# Editing a two-helix minibinder against a DUF2267 protein

The starting design was a 63-residue minibinder that laid two helices across a mostly helical face of its target, a DUF2267 domain-containing protein from Pseudomonadaceae. Every structure and every effect on binding described here was computed, with nothing measured in a lab.

Target sequence: MPRQVDVLSKSVQQTSIWLDEVTELLETDDKETAYQALRAVLMCVRDRIGVDNAAHLAAQLPVLIRGVFYDGFHPAAEPSRERTREAFLTKIHGSVTNLGVDSEKAARAVLEVMARHIDPHETEKVAGMFPAELRDLWPDRSRLH

Starting binder: DIYDFLQNIALESLNGWREIVEELADFAKKNPKNREYLKKIYQEFQKTLEILLDLYRYLSKRD

Modelled complex:
Amino acid sequence: MPRQVDVLSKSVQQTSIWLDEVTELLETDDKETAYQALRAVLMCVRDRIGVDNAAHLAAQLPVLIRGVFYDGFHPAAEPSRERTREAFLTKIHGSVTNLGVDSEKAARAVLEVMARHIDPHETEKVAGMFPAELRDLWPDRSRLH
Amino acid sequence: DIYDFLQNIALESLNGWREIVEELADFAKKNPKNREYLKKIYQEFQKTLEILLDLYRYLSKRD
């Protein structure tokens, strides 16, 4: 049986894997850049899907990523309703432009990493809450929704 | 240095915790028909906080 230390070290490993994959997709070696992209995109997804779906998605995230996902969350707020790619990416742009990262590239990278690591049915559900114009940002197996 | 980086992420998350907890509690009071569901979300958030605190301590005591 894993001990508490083993569980904690596995959680560190999982978080490192997510960050490494984001750096790879962003074509950078800067972990701060990967972290800011991850944070910005996760917060935009969180704010759009309502409190119930946010809780379901968060349950599948590594605990440190889950903490990032929930940071600044306002569960009583109305879900965000950006309908165009430009409006959605504007929310990410302010977090990543000073780091030299294109906001669409950041969105595609983070959503790809999410899809790699969470249950495909959950990915499908979350992507389906996005309007068709925004679903293209999600990787192919999620695009149908 | 990766441990220092992850420690700062954990700290940032912990610093926002109290405001989120207060907002969840207030939202549950104002939404009686959703109160039990929101209480479950609050309980999951408390579990996440406990693990984040454990991770922060783990990352702090690696020497």

The binder's first helix ran from the target's Lys31 and Tyr35, past Leu64 and Gly67, to the loop around His74 and Pro75. Its second helix crossed the target's Asp52, Arg66 and Val63 on the way to Leu8 and Val12. Each step edited the best binder so far, called the parent.

## Step 1: Ile41Tyr/Thr48Asp

In the binder's second helix, Ile41 rested against the target's Ala55, and Thr48 against its Arg66. With Ile41Tyr/Thr48Asp, the resulting binder was predicted to be tighter than the starting design, and it became the parent.

Tyr41 kept the Ala55 contact and added hydrogen bonds to the target's Asp52 and His56, while Asp48 formed a salt bridge with Arg66. Both edits gave polar target groups a complementary partner, but neither was tested alone, so the credit could not be divided.

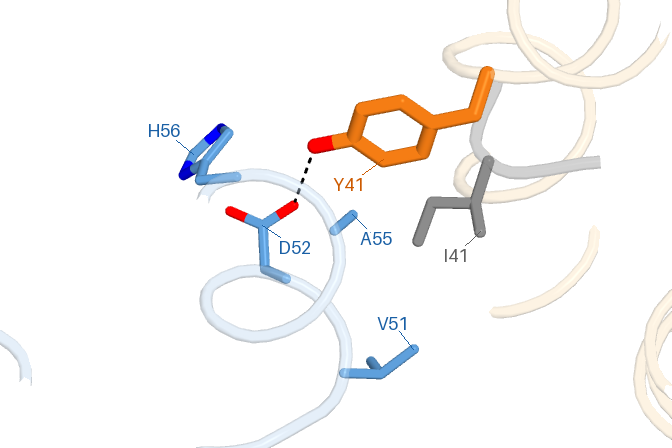
Ile41Tyr beside the target's Val51, Asp52, Ala55 and His56, with the old side chain gray, the new one orange and target residues blue. These views use one predicted model apiece and draw its polar contacts as dashes; the description keeps to bonds found in a majority of the models.

## Step 2: Glu12Met/Tyr41Glu

The binder's Glu12, in the first helix, made a hydrogen bond to the target's Tyr35 and a salt bridge to Arg39. Its Tyr41 engaged the target's Asp52, Ala55 and His56. After Glu12Met/Tyr41Glu, the binder showed a large loss in predicted affinity, and the parent was kept.

The variant could not be placed reliably on the target. Methionine cannot form a salt bridge, and glutamate at 41 might repel Asp52, so either edit or both could have been responsible.

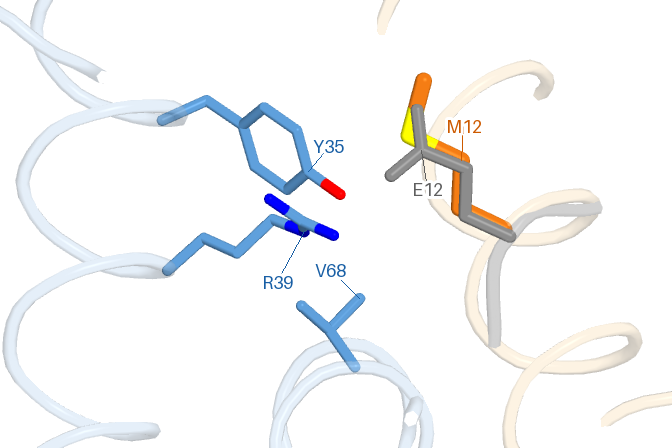
Glu12Met with the target's Tyr35, Arg39 and Val68.

## Step 3: Ile9Phe

Ile9, in the binder's first helix, sat against the target's Tyr35 and Leu64. The prediction for Ile9Phe was a looser binder than the parent, so the edit was dropped.

The ring additionally reached the target's Thr15, Leu19, Ile65 and Val68. However, the binder's Glu12 lost its salt bridge and lay near the target's like-charged Asp71, and the binder's Ser13 lost a hydrogen bond to the backbone of target Val68. The extra bulk may have nudged these neighbors out of place.

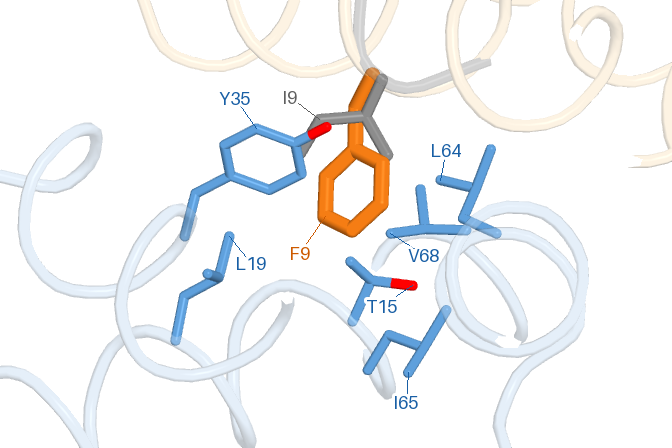
Ile9Phe among the target's Thr15, Leu19, Tyr35, Leu64, Ile65 and Val68.

## Step 4: Glu23Leu

Farther along that helix, the binder's Glu23 lay against the target's His74 and Pro75 and hydrogen-bonded to the histidine. Once Glu23Leu was introduced, the binder became weaker in the model, and the parent stayed.

Leucine retained only the Pro75 contact. Its side chain cannot hydrogen-bond, which suggested that this loop favored a polar partner for His74.

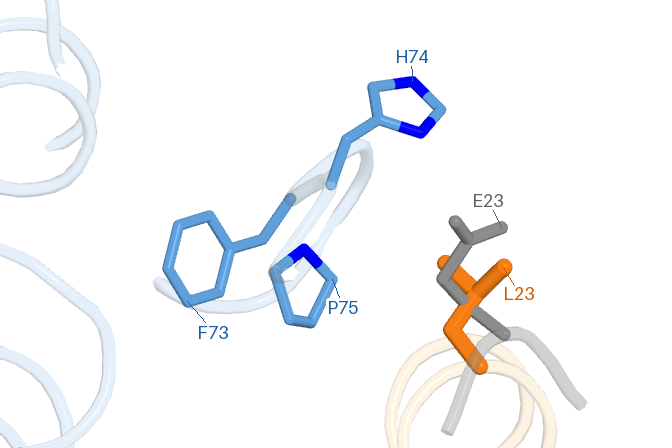
Glu23Leu next to the target's Phe73, His74 and Pro75.

## Step 5: Phe27Trp

The binder's Phe27, late in the first helix, covered the target's Pro75 and Ala76. For Phe27Trp, predicted binding held steady, and the edit was not carried forward.

Tryptophan kept those contacts and reached the target's Val51, while the binder's Glu23 stopped packing against target His74. There seemed to be room for a larger ring but no net reward.

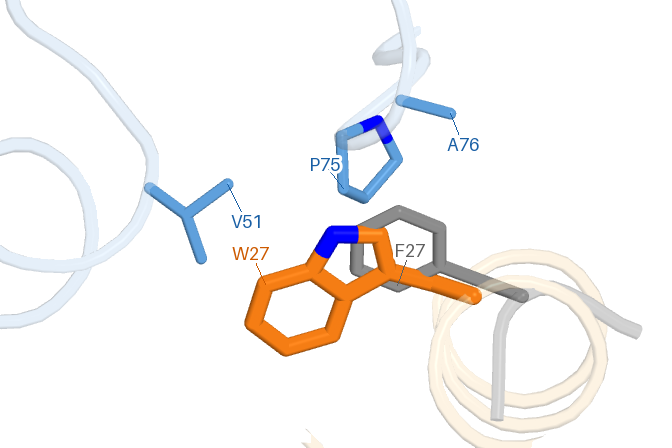
Phe27Trp with the target's Val51, Pro75 and Ala76.

## Step 6: Phe5Arg/Glu12Gln

Early in the first helix, the binder's Phe5 lay against the target's Lys31, Glu32 and Tyr35, and its Glu12 held the target's Tyr35 and Arg39. Phe5Arg/Glu12Gln made the binder far looser than the parent in the prediction, and the pair was discarded.

No trustworthy bound arrangement emerged. Arginine put a charge where an aromatic ring had packed, and glutamine removed the charge that paired with Arg39. This loss and that of step 2 both involved Glu12, which was suggestive, but each came with another edit.

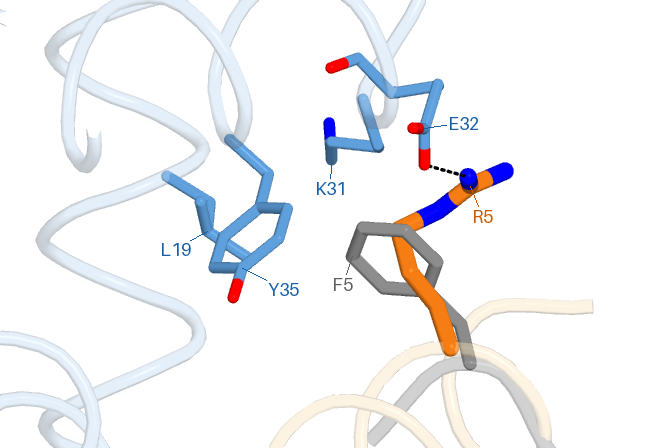
Phe5Arg near the target's Leu19, Lys31, Glu32 and Tyr35.

## Step 7: Ile51Leu

Ile51, in the binder's second helix, touched the target's Val63. When Ile51Leu was evaluated, the resulting binder was predicted to be tighter, and it became the new parent.

Leucine met the same valine. Elsewhere, the binder's Tyr41 settled against target His56, and its Leu59 against target Leu64. Leucine branches farther from the backbone and generally suits helices better than isoleucine, so it may have helped the helix seat itself.

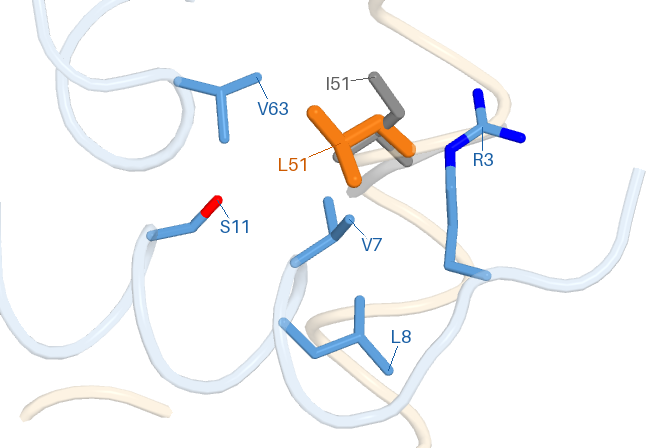
Ile51Leu with the target's Arg3, Val7, Leu8, Ser11 and Val63.

## Step 8: Ser13Ala

The binder's Ser13, midway along the first helix, hydrogen-bonded to the target backbone at Leu64, Gly67 and Val68. After Ser13Ala, predicted affinity was on par with the parent, which was retained.

Alanine gave up those bonds but still nestled against Gly67, and small packing contacts came and went elsewhere. A close fit may have mattered more here than the hydroxyl.

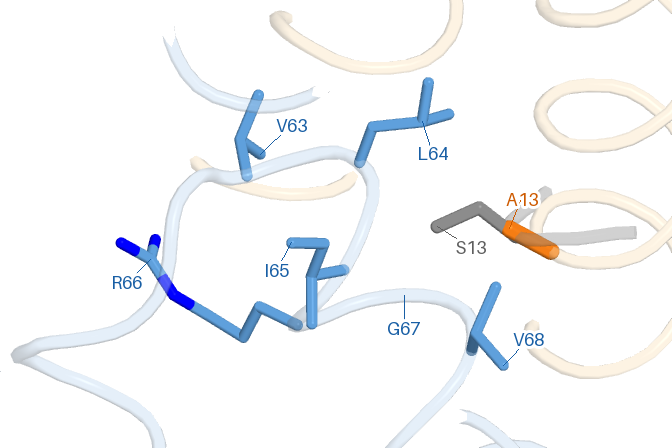
Ser13Ala against the target's stretch from Val63 to Val68.

## Step 9: Tyr58Phe

Near the end of the second helix, the binder's Tyr58 lay across the target's Leu8, Ser9 and Val12. The computed outcome for Tyr58Phe was binding level with the parent, so tyrosine stayed.

Phenylalanine lost Ser9 but kept Leu8 and Val12. The ring's contact with these hydrophobic residues probably supplied most of what the position offered.

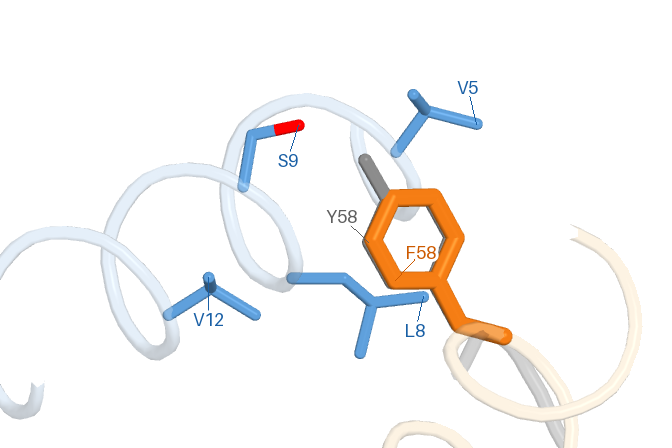
Tyr58Phe beside the target's Val5, Leu8, Ser9 and Val12.

## Step 10: Phe45Trp/Leu59Val

In the binder's second helix, Phe45 grazed the target's Tyr70, and Leu59 rested on its Val12 and Leu64. Once Phe45Trp/Leu59Val was introduced, the modelled binding became weaker, and neither edit was kept.

Trp45 packed against Tyr70 and hydrogen-bonded to it, but the shorter Val59 lost Leu64 and only brushed Val12. The binder's Trp17 also lost contact with target Gly67. Crowding from one edit or a gap from the other could explain the result.

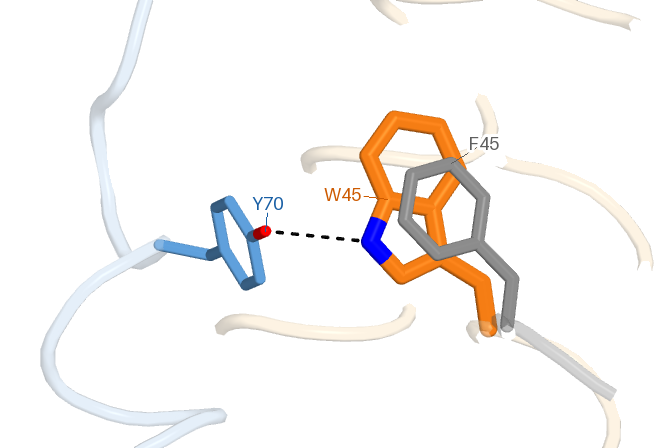
Phe45Trp next to the target's Tyr70.

## Step 11: Leu59Phe

This edit changed only the binder's Leu59, which spanned the target's Val12 and Leu64. For Leu59Phe, predicted binding was lower, and the parent stood.

Phenylalanine touched the same residues. The binder gained some packing elsewhere, but its Tyr58 lost target Val12 and its Tyr41 stopped packing on target His56. With both smaller and larger replacements appearing in less favored designs, leucine's shape may have suited this spot, though the valine was never tested alone.

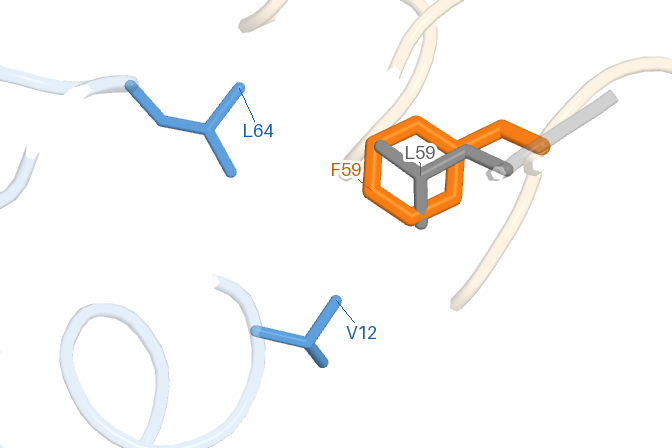
Leu59Phe with the target's Val12 and Leu64.

## Step 12: Asp54Glu

Asp54, in the binder's second helix, made only glancing contact with the target's Leu8. Asp54Glu left the binder neither tighter nor looser in the prediction, and it was not adopted.

The longer glutamate packed more fully against Leu8 while keeping the same charge. That extra contact was apparently too modest to matter.

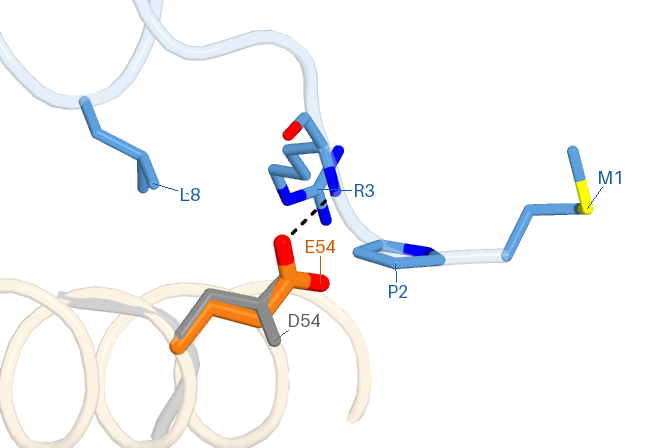
Asp54Glu near the target's Met1, Pro2, Arg3 and Leu8.

## Step 13: Phe27Leu

In the current parent, the binder's Phe27 contacted the target's Val51, Pro75 and Ala76. With Phe27Leu, the resulting binder was predicted to be about as tight as the parent, which stayed in place.

Leucine only skimmed Ala76, though the binder's Leu24 picked up target Pro75. The binder's Tyr41 also lost its hold on target His56. Since tryptophan had been neutral too, position 27 appeared tolerant of different hydrophobic sizes.

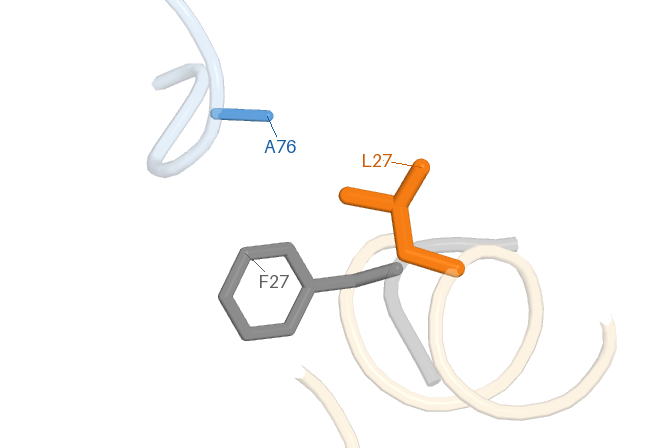
Phe27Leu beside the target's Ala76, with the old binder laid onto the new pose.

## Step 14: Trp17Met

Trp17, in the binder's first helix, lay against the target's Arg66, Gly67 and Tyr70. After Trp17Met, the binder showed a gain in predicted affinity and became the new parent.

Methionine kept the same partners. The binder's Ser13 added a hydrogen bond to the backbone of target Val63 and packing against Leu64, and the binder's Leu52 reached Val63. A slimmer, flexible side chain may have let the helices settle more snugly there. The gain came despite some losses, including the hydrogen bond from binder Tyr41 to target His56.

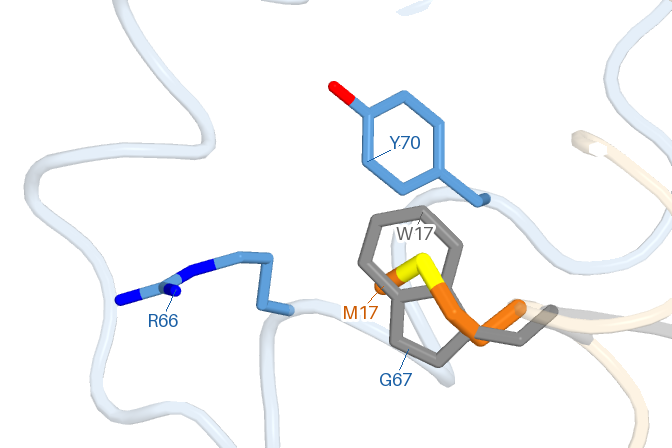
Trp17Met against the target's Arg66, Gly67 and Tyr70.

## Step 15: Tyr58Phe

In the new parent, the binder's Tyr58 still covered the target's Leu8, Ser9 and Val12. The prediction for Tyr58Phe in this background was binding on par with the parent, and the edit was left out.

As in step 9, only the Ser9 contact disappeared, supporting the idea that the hydroxyl contributed little.

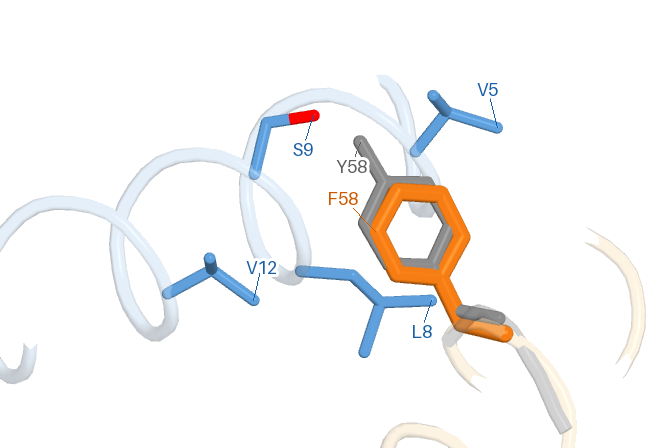
Tyr58Phe with the target's Val5, Leu8, Ser9 and Val12.

## Step 16: Gly16His

Gly16, in the binder's first helix, sat just within reach of the target's Gly67, Tyr70 and Asp71. Once Gly16His was introduced, the binder was predicted to become weaker, so glycine remained.

Histidine packed against Asp71 and hydrogen-bonded to it. Meanwhile, the binder's Glu12 lost its salt bridge to target Arg39, and its Glu19 and Asp54 lost hydrogen bonds to the target's Gly72 backbone and Gln4, respectively. Fitting a ring here may have shifted the binder enough to cost more than it added.

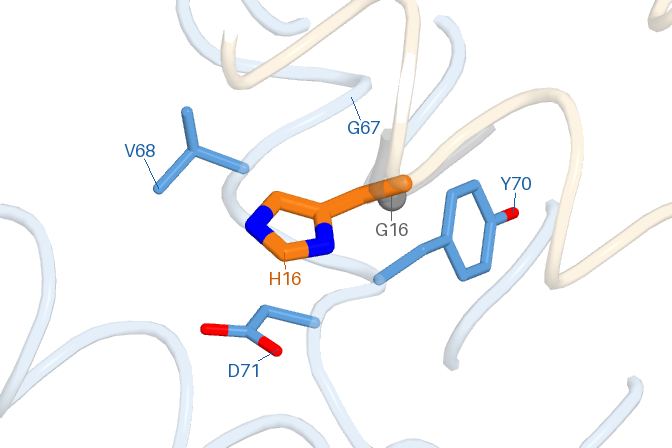
Gly16His beside the target's Gly67, Val68, Tyr70 and Asp71.

## Step 17: Tyr58Phe/Lys61Glu

The binder's Tyr58 lay on the target's Leu8, Ser9 and Val12, while its Lys61, at the end of the second helix, had no lasting target contact. For Tyr58Phe/Lys61Glu, predicted binding was steady, and the parent was kept.

Phe58 retained Leu8 and Val12, and Glu61 found no regular partner. Because Tyr58Phe alone had been neutral, the charge reversal probably had little effect either.

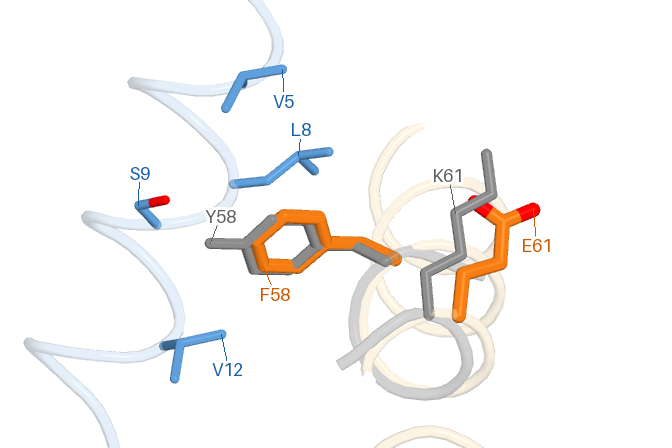
The Tyr58Phe/Lys61Glu variant near the target's Val5, Leu8, Ser9 and Val12.

## The final design

The best design came from step 14 and carried Trp17Met/Ile41Tyr/Thr48Asp/Ile51Leu. It was predicted to bind far more tightly than the starting design, with a confidently modelled interface.

Final binder: DIYDFLQNIALESLNGMREIVEELADFAKKNPKNREYLKKYYQEFQKDLELLLDLYRYLSKRD

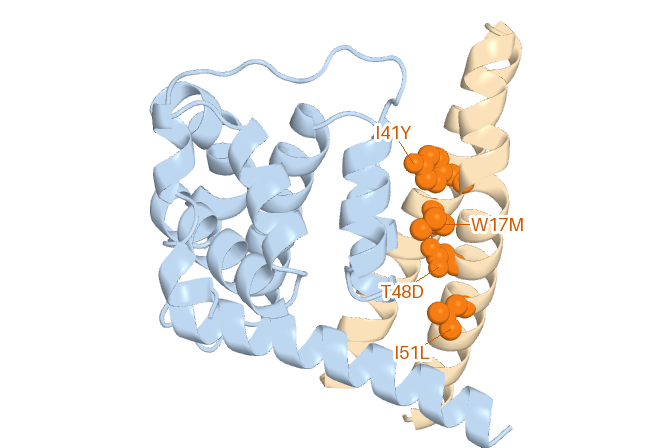
The whole final complex, with the target pale blue, the binder pale orange and side chains that differ from the start shown as orange spheres.

## What this target wants from a binder

The predictions favored well-fitted hydrophobic side chains over added bulk. On the binder, that meant isoleucine at 9 against the target's Tyr35 and Leu64, methionine at 17 against its Arg66, Gly67 and Tyr70, and leucines at 51 and 59 against its Val63 and Val12 region. Binder Phe5, Leu52 and Leu55 also carried packing, though their individual worth was not isolated. Near target Gly67, the favored binder residues were small: serine or alanine at 13 and glycine at 16.

Around that packing, the predictions favored complementary polar groups, with binder Glu23 facing target His74. Binder Tyr41 facing target Asp52 and binder Asp48 facing target Arg66 were favored as a pair. Binder Glu12 looked worth preserving, since every design that replaced it or broke its salt bridge to target Arg39 fared worse, though always alongside other changes.

Binder positions 27, 54, 58 and 61 tolerated the edits tried. The predictions argued against rings at 9, 16 and 59, against leucine at 23, and against new contacts that came at the expense of established polar ones.